# Designing a nanobody against an antibiotic biosynthesis monooxygenase

Target, antibiotic biosynthesis monooxygenase from Planctomycetota: MKKKEAKNVITGFTHYTTKPGTGETFLFHCQAFMKQTRTESGCIHFELFQSHTCSTCFIIYHKWESAKVWEEHLNMKYTAEFINAINHIVDKVELIEASETPDTFV

Starting nanobody, numbered sequentially along its chain: QVQLVESGGGLVQAGGSLRLSCAASRSNFLYYVVGWYRQAPGKQRELVADITSVGTTNYADSVKGRFTIARDNAKNTAYLQMNSLKPEDTAVYYCNAKNQFNKDDELWGQGTQVTVSS

A model of the two together, with the target as the first chain:
């Protein structure tokens, strides 16, 4: 997995800010979404984190083998269903796309 | 800045069809309700159609049965298929995207002219 060419890989960090008291509901929807997403053959990583210092702050780290796989994921019905399901409990969503930096940068 | 770019407008005879496209330069439409508004000279801008991330559609009564909205989240693109066009449909059509989570995050395109001649 780590041997995939970095320039073809799609990496993202999606930050969610939830309403107070909705964390369990958010995690419930995330659990279902992660289960479905992890069955996709081109999904390298799909991991949920909660901030230690901000109980309403969550991050999904996600990594995909290619843009094609990422496009397929974005068009899955369950991806849209997840977004709709969290609509009333999430105040902010921010996607940060990134690339790994070269180990041998001169 | 993220911007919406409309295309597909033009001049068409009554009864004809046009397909409008709306593309975001860097935004992921996944988080947005996407739609079209139109504005004829001297009139207020009005909603034509919108579509949620799960594909739930809403249409103005004046276009129901003639217009179809669709979206492709991977391409950050939404489409408005306009059939059976009437002179009354003549307007500037604006793409709009409203973030479902951040109420202050609303995007507008520059508009594309649709002119329907008899």
């Amino acid at each position: 997995m780590k041997k995939k060419e970095a320039k073809n890989v799609i990496t993202g960090f999606t930050h969610y800010t939830t309403k107070p008291g909705t964390g369990e509901t958010f995690l419930f929807h995330c659990q279902a979404f992660m289960k479905q997403t992890r069955t996709e053959s081109g999904c390298i990583h799909f991991e949920l984190f909660q901030s230690h210092t901000c109980s309403t702050c969550f991050i999904i780290y996600h990594k995909w083998e290619s843009a094609k796989v990422w496009e397929e994921h974005l068009n899955m019905k369950y991806t849209a269903e997840f977004i709709n399901a969290i609509n009333h409990i999430v105040d902010k969503v921010e996607l940060i796309e990134a690339s790994e930096t070269p180990d041998t940068f001169v | 800045q993220v911007q919406l770019v409309e295309s597909g407008g033009g001049l068409v005879q009554a009864g004809g069809s046009l397909r409008l496209s709306c593309a975001a330069s860097r935004s992921n439409f996944l988080y947005y309700v996407v739609g079209w508004y139109r504005q004829a000279p001297g009139k207020q801008r009005e909603l034509v159609a919108d579509i949620t991330s799960v594909g739930t559609t809403n249409y103005a009564d004046s276009v129901k049965g003639r217009f179809t909205i669709a979206r492709d989240n991977a391409k950050n693109t939404a489409y408005l298929q306009m059939n059976s066009l009437k002179p009354e449909d003549t307007a500037v059509y604006y793409c709009n995207a409203k973030n479902q989570f951040n109420k202050d995050d609303e995007l507008w395109g520059q508009g594309t002219q649709v002119t329907v001649s008899s």

All structures and outcomes here are computed rather than measured, so any gain, loss or lack of change in binding is a computational prediction.

## 1. Y31T/S53L/V54T

Problem: How does the starting nanobody respond to Y31T in CDR1 with S53L/V54T in CDR2?

Solution: The variant is disfavored by the calculation. Neither design docks reliably, so contacts cannot explain why. The start remains the incumbent, our best design so far.

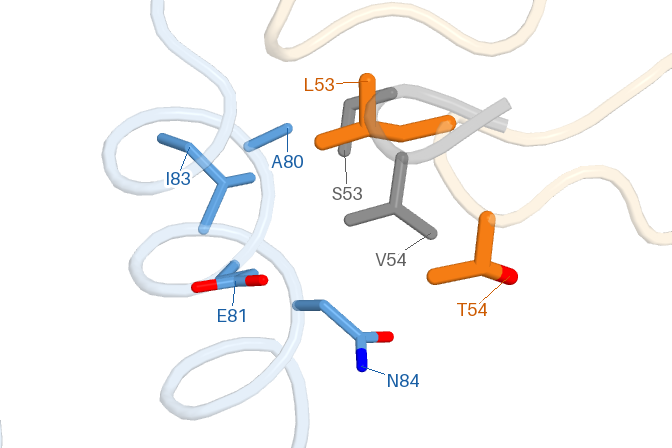
Binder mutations S53L/V54T near target Ala80, Glu81, Ile83 and Asn84, with old side chains gray, new ones orange and target residues blue. These views use one predicted model apiece and draw its polar contacts as dashes; a bond that most other predictions lack is treated as absent in the text.

## 2. S53Y/F101M

Problem: What if S53Y adds a ring to CDR2 while F101M removes one from CDR3?

Solution: Predicted affinity decreases. The binding mode is still uncertain, and neither mutation can be judged separately.

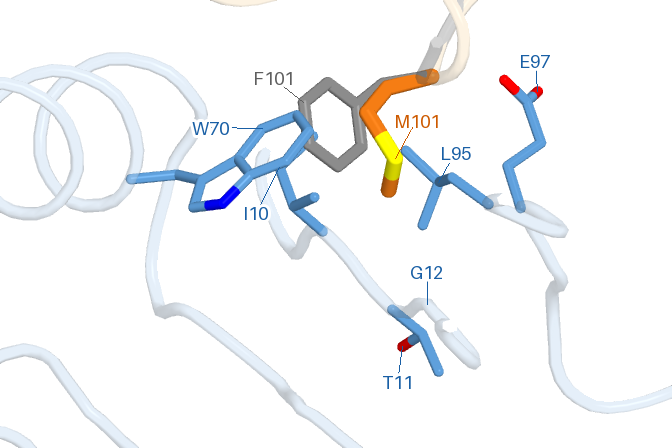
F101M, with the old binder overlaid on the new pose, near target Ile10, Thr11, Gly12, Trp70, Leu95 and Glu97.

## 3. L30F/Y31L/Q100P

Problem: Does L30F/Y31L/Q100P, shifting CDR1's ring along and placing proline in CDR3, help?

Solution: The combination is predicted to be deleterious. Again there is no trustworthy placement to interpret, and the start is retained.

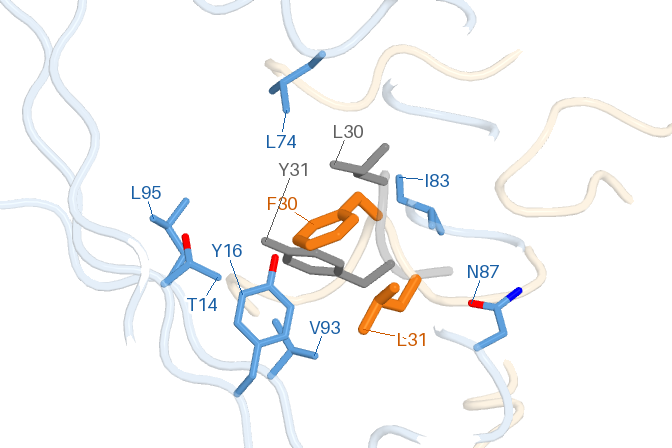
L30F/Y31L near target Thr14, Tyr16, Leu74, Ile83, Asn87, Val93 and Leu95.

## 4. N28L/Y31F

Problem: What happens when N28L/Y31F removes an amide and a hydroxyl from CDR1?

Solution: Predicted affinity increases, making this variant the incumbent. A defined complex emerges, with binder Leu28 against target Leu95 and binder Phe31 against target Ile83 and Val93. This nonpolar patch between helix and strand plausibly prefers side chains without polar groups to bury, though the two mutations share the credit.

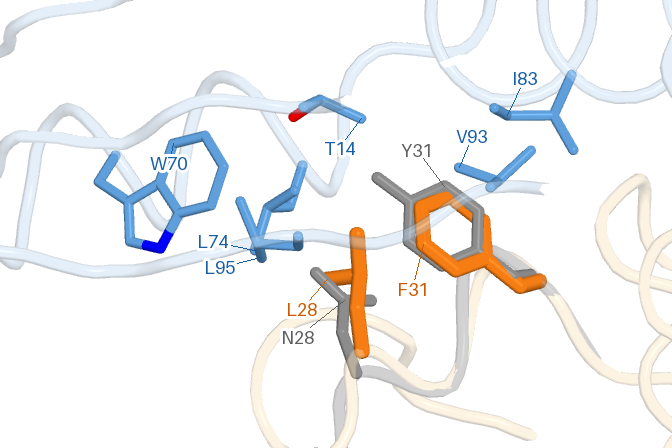
N28L/Y31F near target Thr14, Trp70, Leu74, Ile83, Val93 and Leu95.

## 5. L28W/F31L/F101V

Problem: How does L28W/F31L/F101V, enlarging one hydrophobic residue and shrinking two, fare?

Solution: The calculation disfavors it. Binder Trp28 adds target Val93 and binder Leu31 keeps its predecessor's partners, but the shorter Val101 loses target Ile83 and Ile86. Binder Leu30 also shifts from target Ile83 to Leu74 and Thr79. Poorer coverage of Ile83 may contribute, but no single mutation can be blamed.

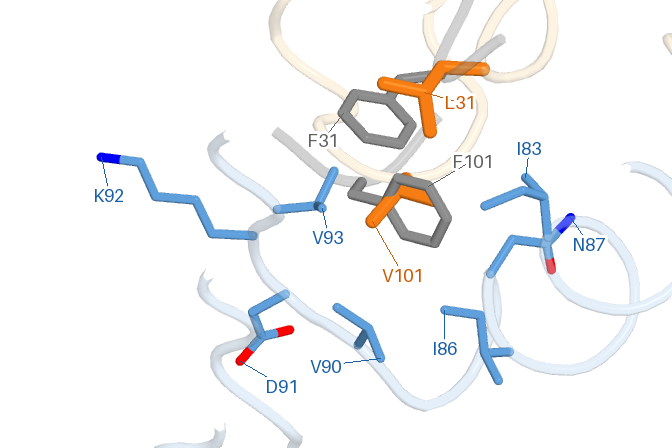
F31L/F101V near target Ile83, Ile86, Asn87, Val90, Asp91, Lys92 and Val93.

## 6. F101L

Problem: Can leucine replace the CDR3 ring in F101L?

Solution: This mutation is predicted to be deleterious. The incumbent's Phe101 lies against target Ile83, Ile86, Asn87, Val90, Lys92 and Val93, whereas the leucine variant has no dependable docking arrangement. Hydrophobicity alone seems insufficient here.

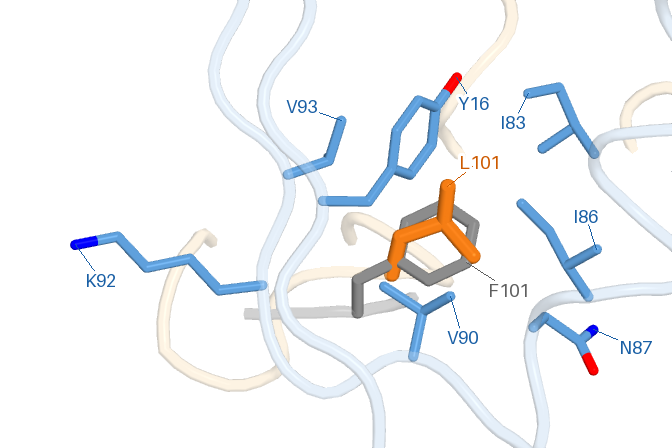
F101L near target Tyr16, Ile83, Ile86, Asn87, Val90, Lys92 and Val93.

## 7. F101M

Problem: What does methionine do at that position, in F101M?

Solution: The calculation favors it, and it joins the incumbent. Met101 keeps only target Asn87, Val90 and Val93, but binder Leu28 gains target Trp70 and binder Leu30 gains target Thr79. A flexible, unbranched side chain may let CDR1 seat better, so an effect can extend beyond the mutated residue.

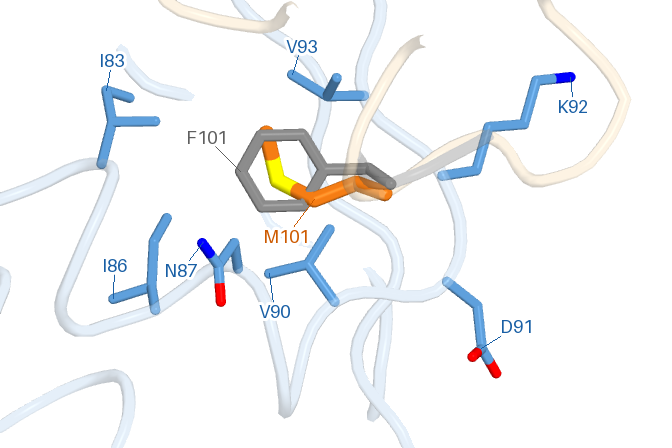
F101M near target Ile83, Ile86, Asn87, Val90, Asp91, Lys92 and Val93.

## 8. S27T/S53Y/Q100N

Problem: What follows from S27T/S53Y/Q100N, one mutation in each CDR?

Solution: Predicted affinity increases, and all three are carried forward. Binder Ser53 only grazes target Ala80 and Ile83, while Tyr53 rests along helical Ile83, Asn84 and Asn87. Binder position 27 makes no lasting contact either way, and position 100 trades packing on target Asn87 for a brush with Val90.

Binder Met101 also gains a hydrogen bond to target Lys92, backbone to backbone, although binder Leu30 leaves target Ala80 and binder Asn102 stops packing against Lys92. The ring is a plausible contributor, but this variant does not isolate it.

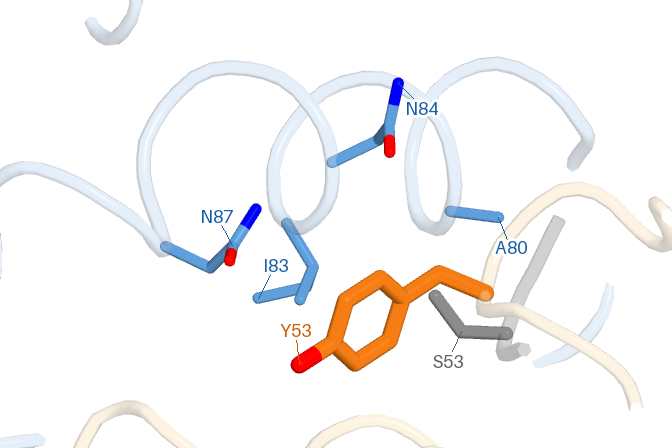
S53Y near target Ala80, Ile83, Asn84 and Asn87.

## 9. T52D

Problem: Does a negative charge in CDR2, from T52D, matter?

Solution: It is predicted to be beneficial and enters the incumbent. Neither threonine nor aspartate touches the target consistently, so the contacts leave this gain unexplained.

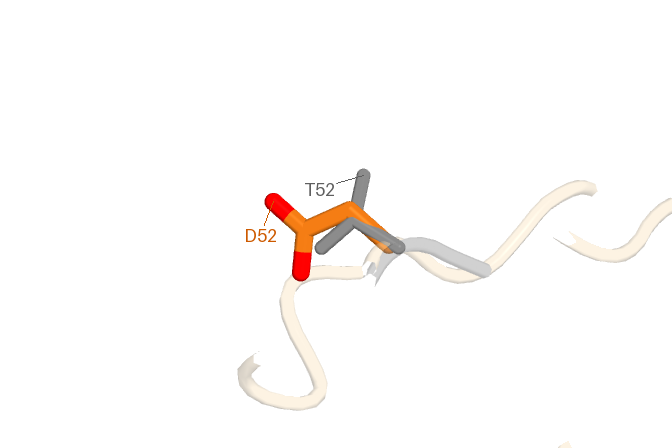
T52D, with no target residue close enough to be drawn.

## 10. F31I

Problem: Can a branched aliphatic side chain serve in CDR1, as in F31I?

Solution: Predicted affinity decreases sharply. Binder Phe31 sits against target Ile83 and Val93, which Ile31 hardly reaches. A backbone hydrogen bond from framework Asn73 to target Asn75 also disappears. Spanning helix and strand probably takes the ring's length and breadth.

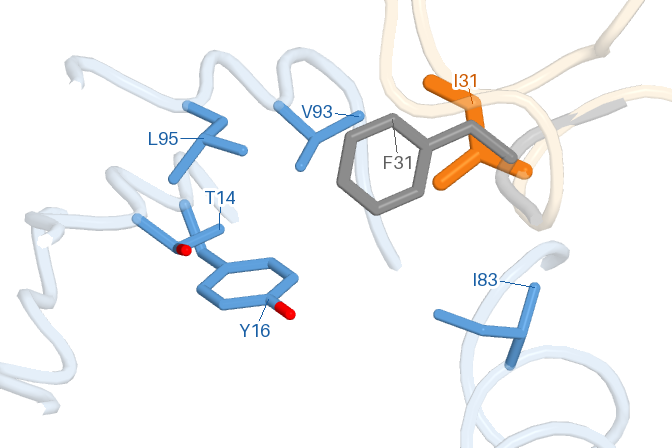
F31I near target Thr14, Tyr16, Ile83, Val93 and Leu95.

## 11. Y53S

Problem: What does restoring the original CDR2 serine, Y53S, do?

Solution: The reversion is disfavored by the calculation. Tyrosine's packing on target Ile83, Asn84 and Asn87 gives way to glancing contact with Ala80, Ile83 and Asn84. Binder Leu30 regains target Ala80, but binder Asn73 loses its bond to target Asn75. This isolates a contribution from Tyr53, probably through covering the helix surface.

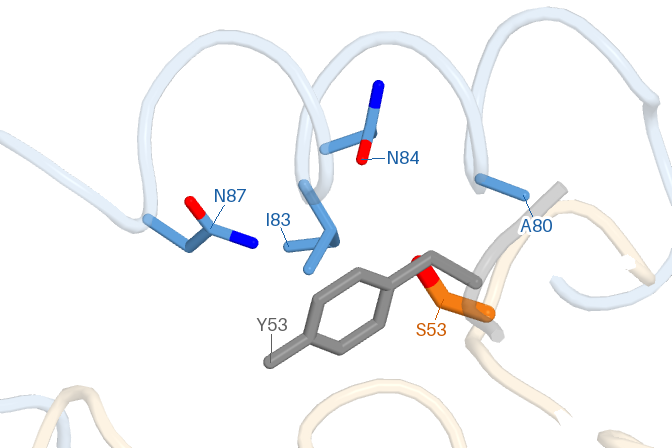
Y53S near target Ala80, Ile83, Asn84 and Asn87.

## 12. Y53S/M101Y

Problem: What if Y53S/M101Y moves the tyrosine from CDR2 to CDR3?

Solution: The pair is predicted to be strongly deleterious. The model no longer settles on a binding mode, so the contacts of binder Tyr53 and Met101 have no reliable replacements. Since Y53S alone costs less, Tyr101 probably adds a penalty.

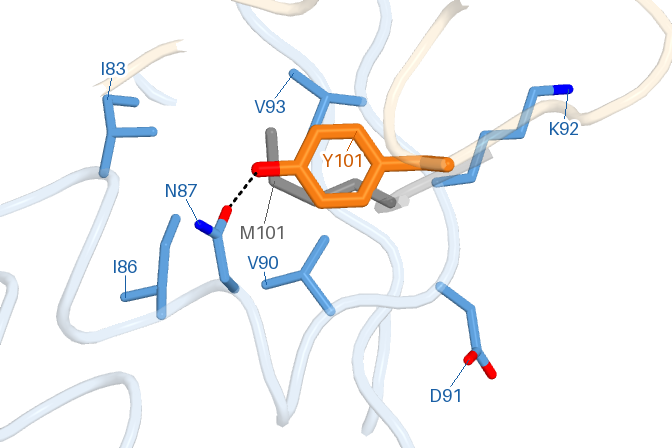
M101Y near target Ile83, Ile86, Asn87, Val90, Asp91, Lys92 and Val93.

## 13. V54L

Problem: How does lengthening a CDR2 side chain with V54L affect binding?

Solution: The mutation is predicted to be about neutral, and the incumbent keeps valine. Both residues meet target Glu81 and Asn84, while only valine meets Ala80. These largely polar neighbors may offer little reward for extra hydrocarbon.

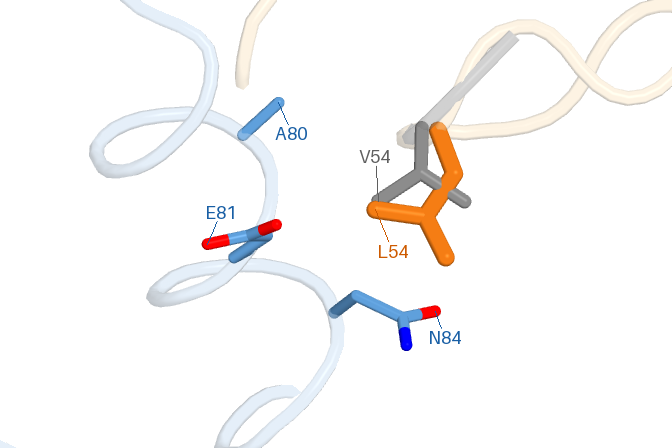
V54L near target Ala80, Glu81 and Asn84.

## 14. L30F

Problem: Does L30F, adding another ring to CDR1, pay off?

Solution: Predicted affinity decreases. Binder position 30 keeps target Ile83 and exchanges Thr79 for Leu74, while binder Leu28 loses target Trp70 and Leu74. The larger ring appears to take space at its neighbor's expense.

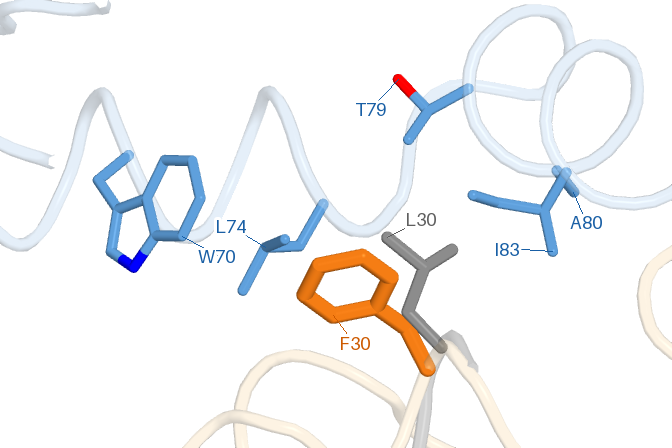
L30F near target Trp70, Leu74, Thr79, Ala80 and Ile83.

## 15. M101F

Problem: How does the original CDR3 phenylalanine fare in the present incumbent, through M101F?

Solution: The calculation strongly disfavors it. The ring adds packing with target Ile83 and Lys92, and binder Asn100 gains a hydrogen bond to target Asn87. However, the backbone bond to Lys92 is lost, as is binder Val54's contact with target Glu81. Backbone pairing with the strand may be worth more than extra side-chain packing.

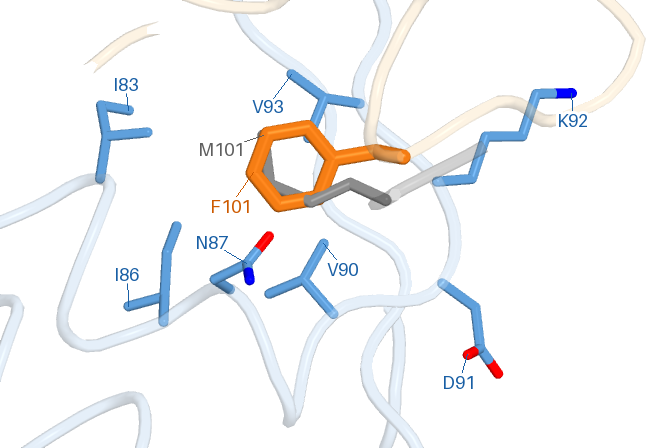
M101F near target Ile83, Ile86, Asn87, Val90, Asp91, Lys92 and Val93.

## 16. L28Y/L30D

Problem: What happens when L28Y/L30D replaces both CDR1 leucines?

Solution: Predicted affinity decreases steeply. Binder Tyr28 keeps target Trp70 and Leu95 but loses Leu74. Binder Asp30 meets Leu74 instead of Thr79 and Ile83, and binder Asn73 loses its bond to target Asn75. A carboxylate against nonpolar surface is probably costly, although the mutations cannot be separated.

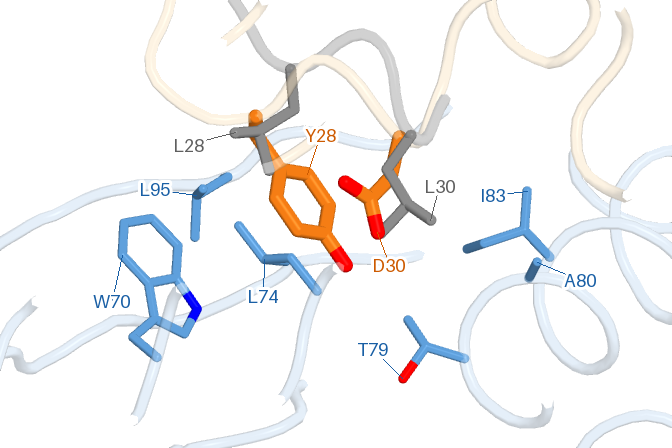
L28Y/L30D near target Trp70, Leu74, Thr79, Ala80, Ile83 and Leu95.

## 17. N99E

Problem: What is the effect of a negative charge in CDR3, from N99E?

Solution: It is predicted to be highly deleterious. Both side chains merely skim target Val93, yet binder Leu28 loses target Trp70 and binder Asn73 loses its bond to target Asn75. Local contacts do not explain this, though the mutation may disturb the loop or the binder's seating.

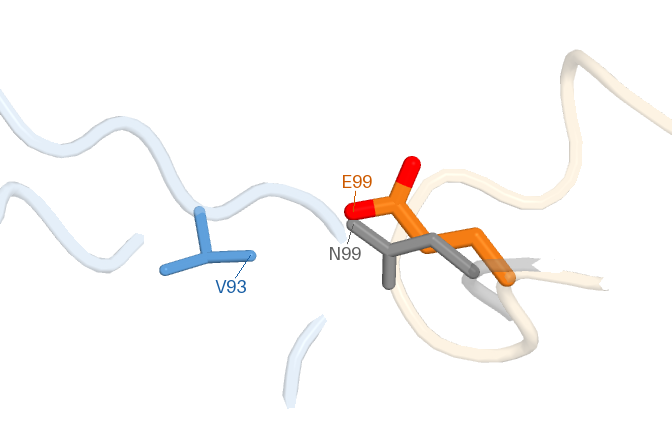
N99E near target Val93.

## What the target asks of a binder

The best design is the incumbent from variant 9. It carries S27T/N28L/Y31F/T52D/S53Y/Q100N/F101M, has a confidently modelled interface and far exceeds the start in predicted affinity.

Final nanobody: QVQLVESGGGLVQAGGSLRLSCAASRTLFLFYVVGWYRQAPGKQRELVADIDYVGTTNYADSVKGRFTIARDNAKNTAYLQMNSLKPEDTAVYYCNAKNNMNKDDELWGQGTQVTVSS

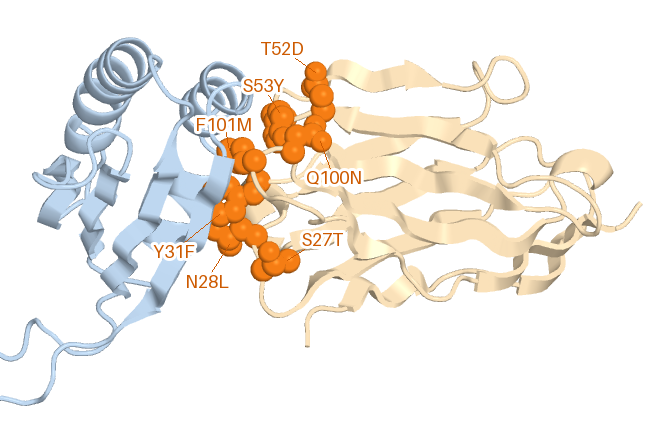
The final complex, with the target pale blue, the binder pale orange and side chains that differ from the start as orange spheres.

The predictions favor a nonpolar CDR1, with Leu28 on target Trp70, Leu74 and Leu95, Leu30 on target Thr79 and Ile83, and the Phe31 ring bridging target Ile83 and Val93. In CDR2 they favor tyrosine at 53 along the helix and accept valine or leucine at 54. Asp52 is preferred for reasons the contacts do not reveal.

In CDR3, slender Met101 is favored, lying against target Asn87, Val90 and Val93 and pairing its backbone with Lys92. Binder Asn102 bonds to the Val93 backbone, while framework Asn73 and Ala74 make backbone hydrogen bonds to target Asn75.

The calculations argue against isoleucine at binder position 31, serine at 53, glutamate at 99, a ring or probably a charge at 30, and leucine or aromatics at 101. Context matters too: S53Y/F101M is disfavored in the starting nanobody, yet each mutation is favored once CDR1 carries Leu28 and Phe31.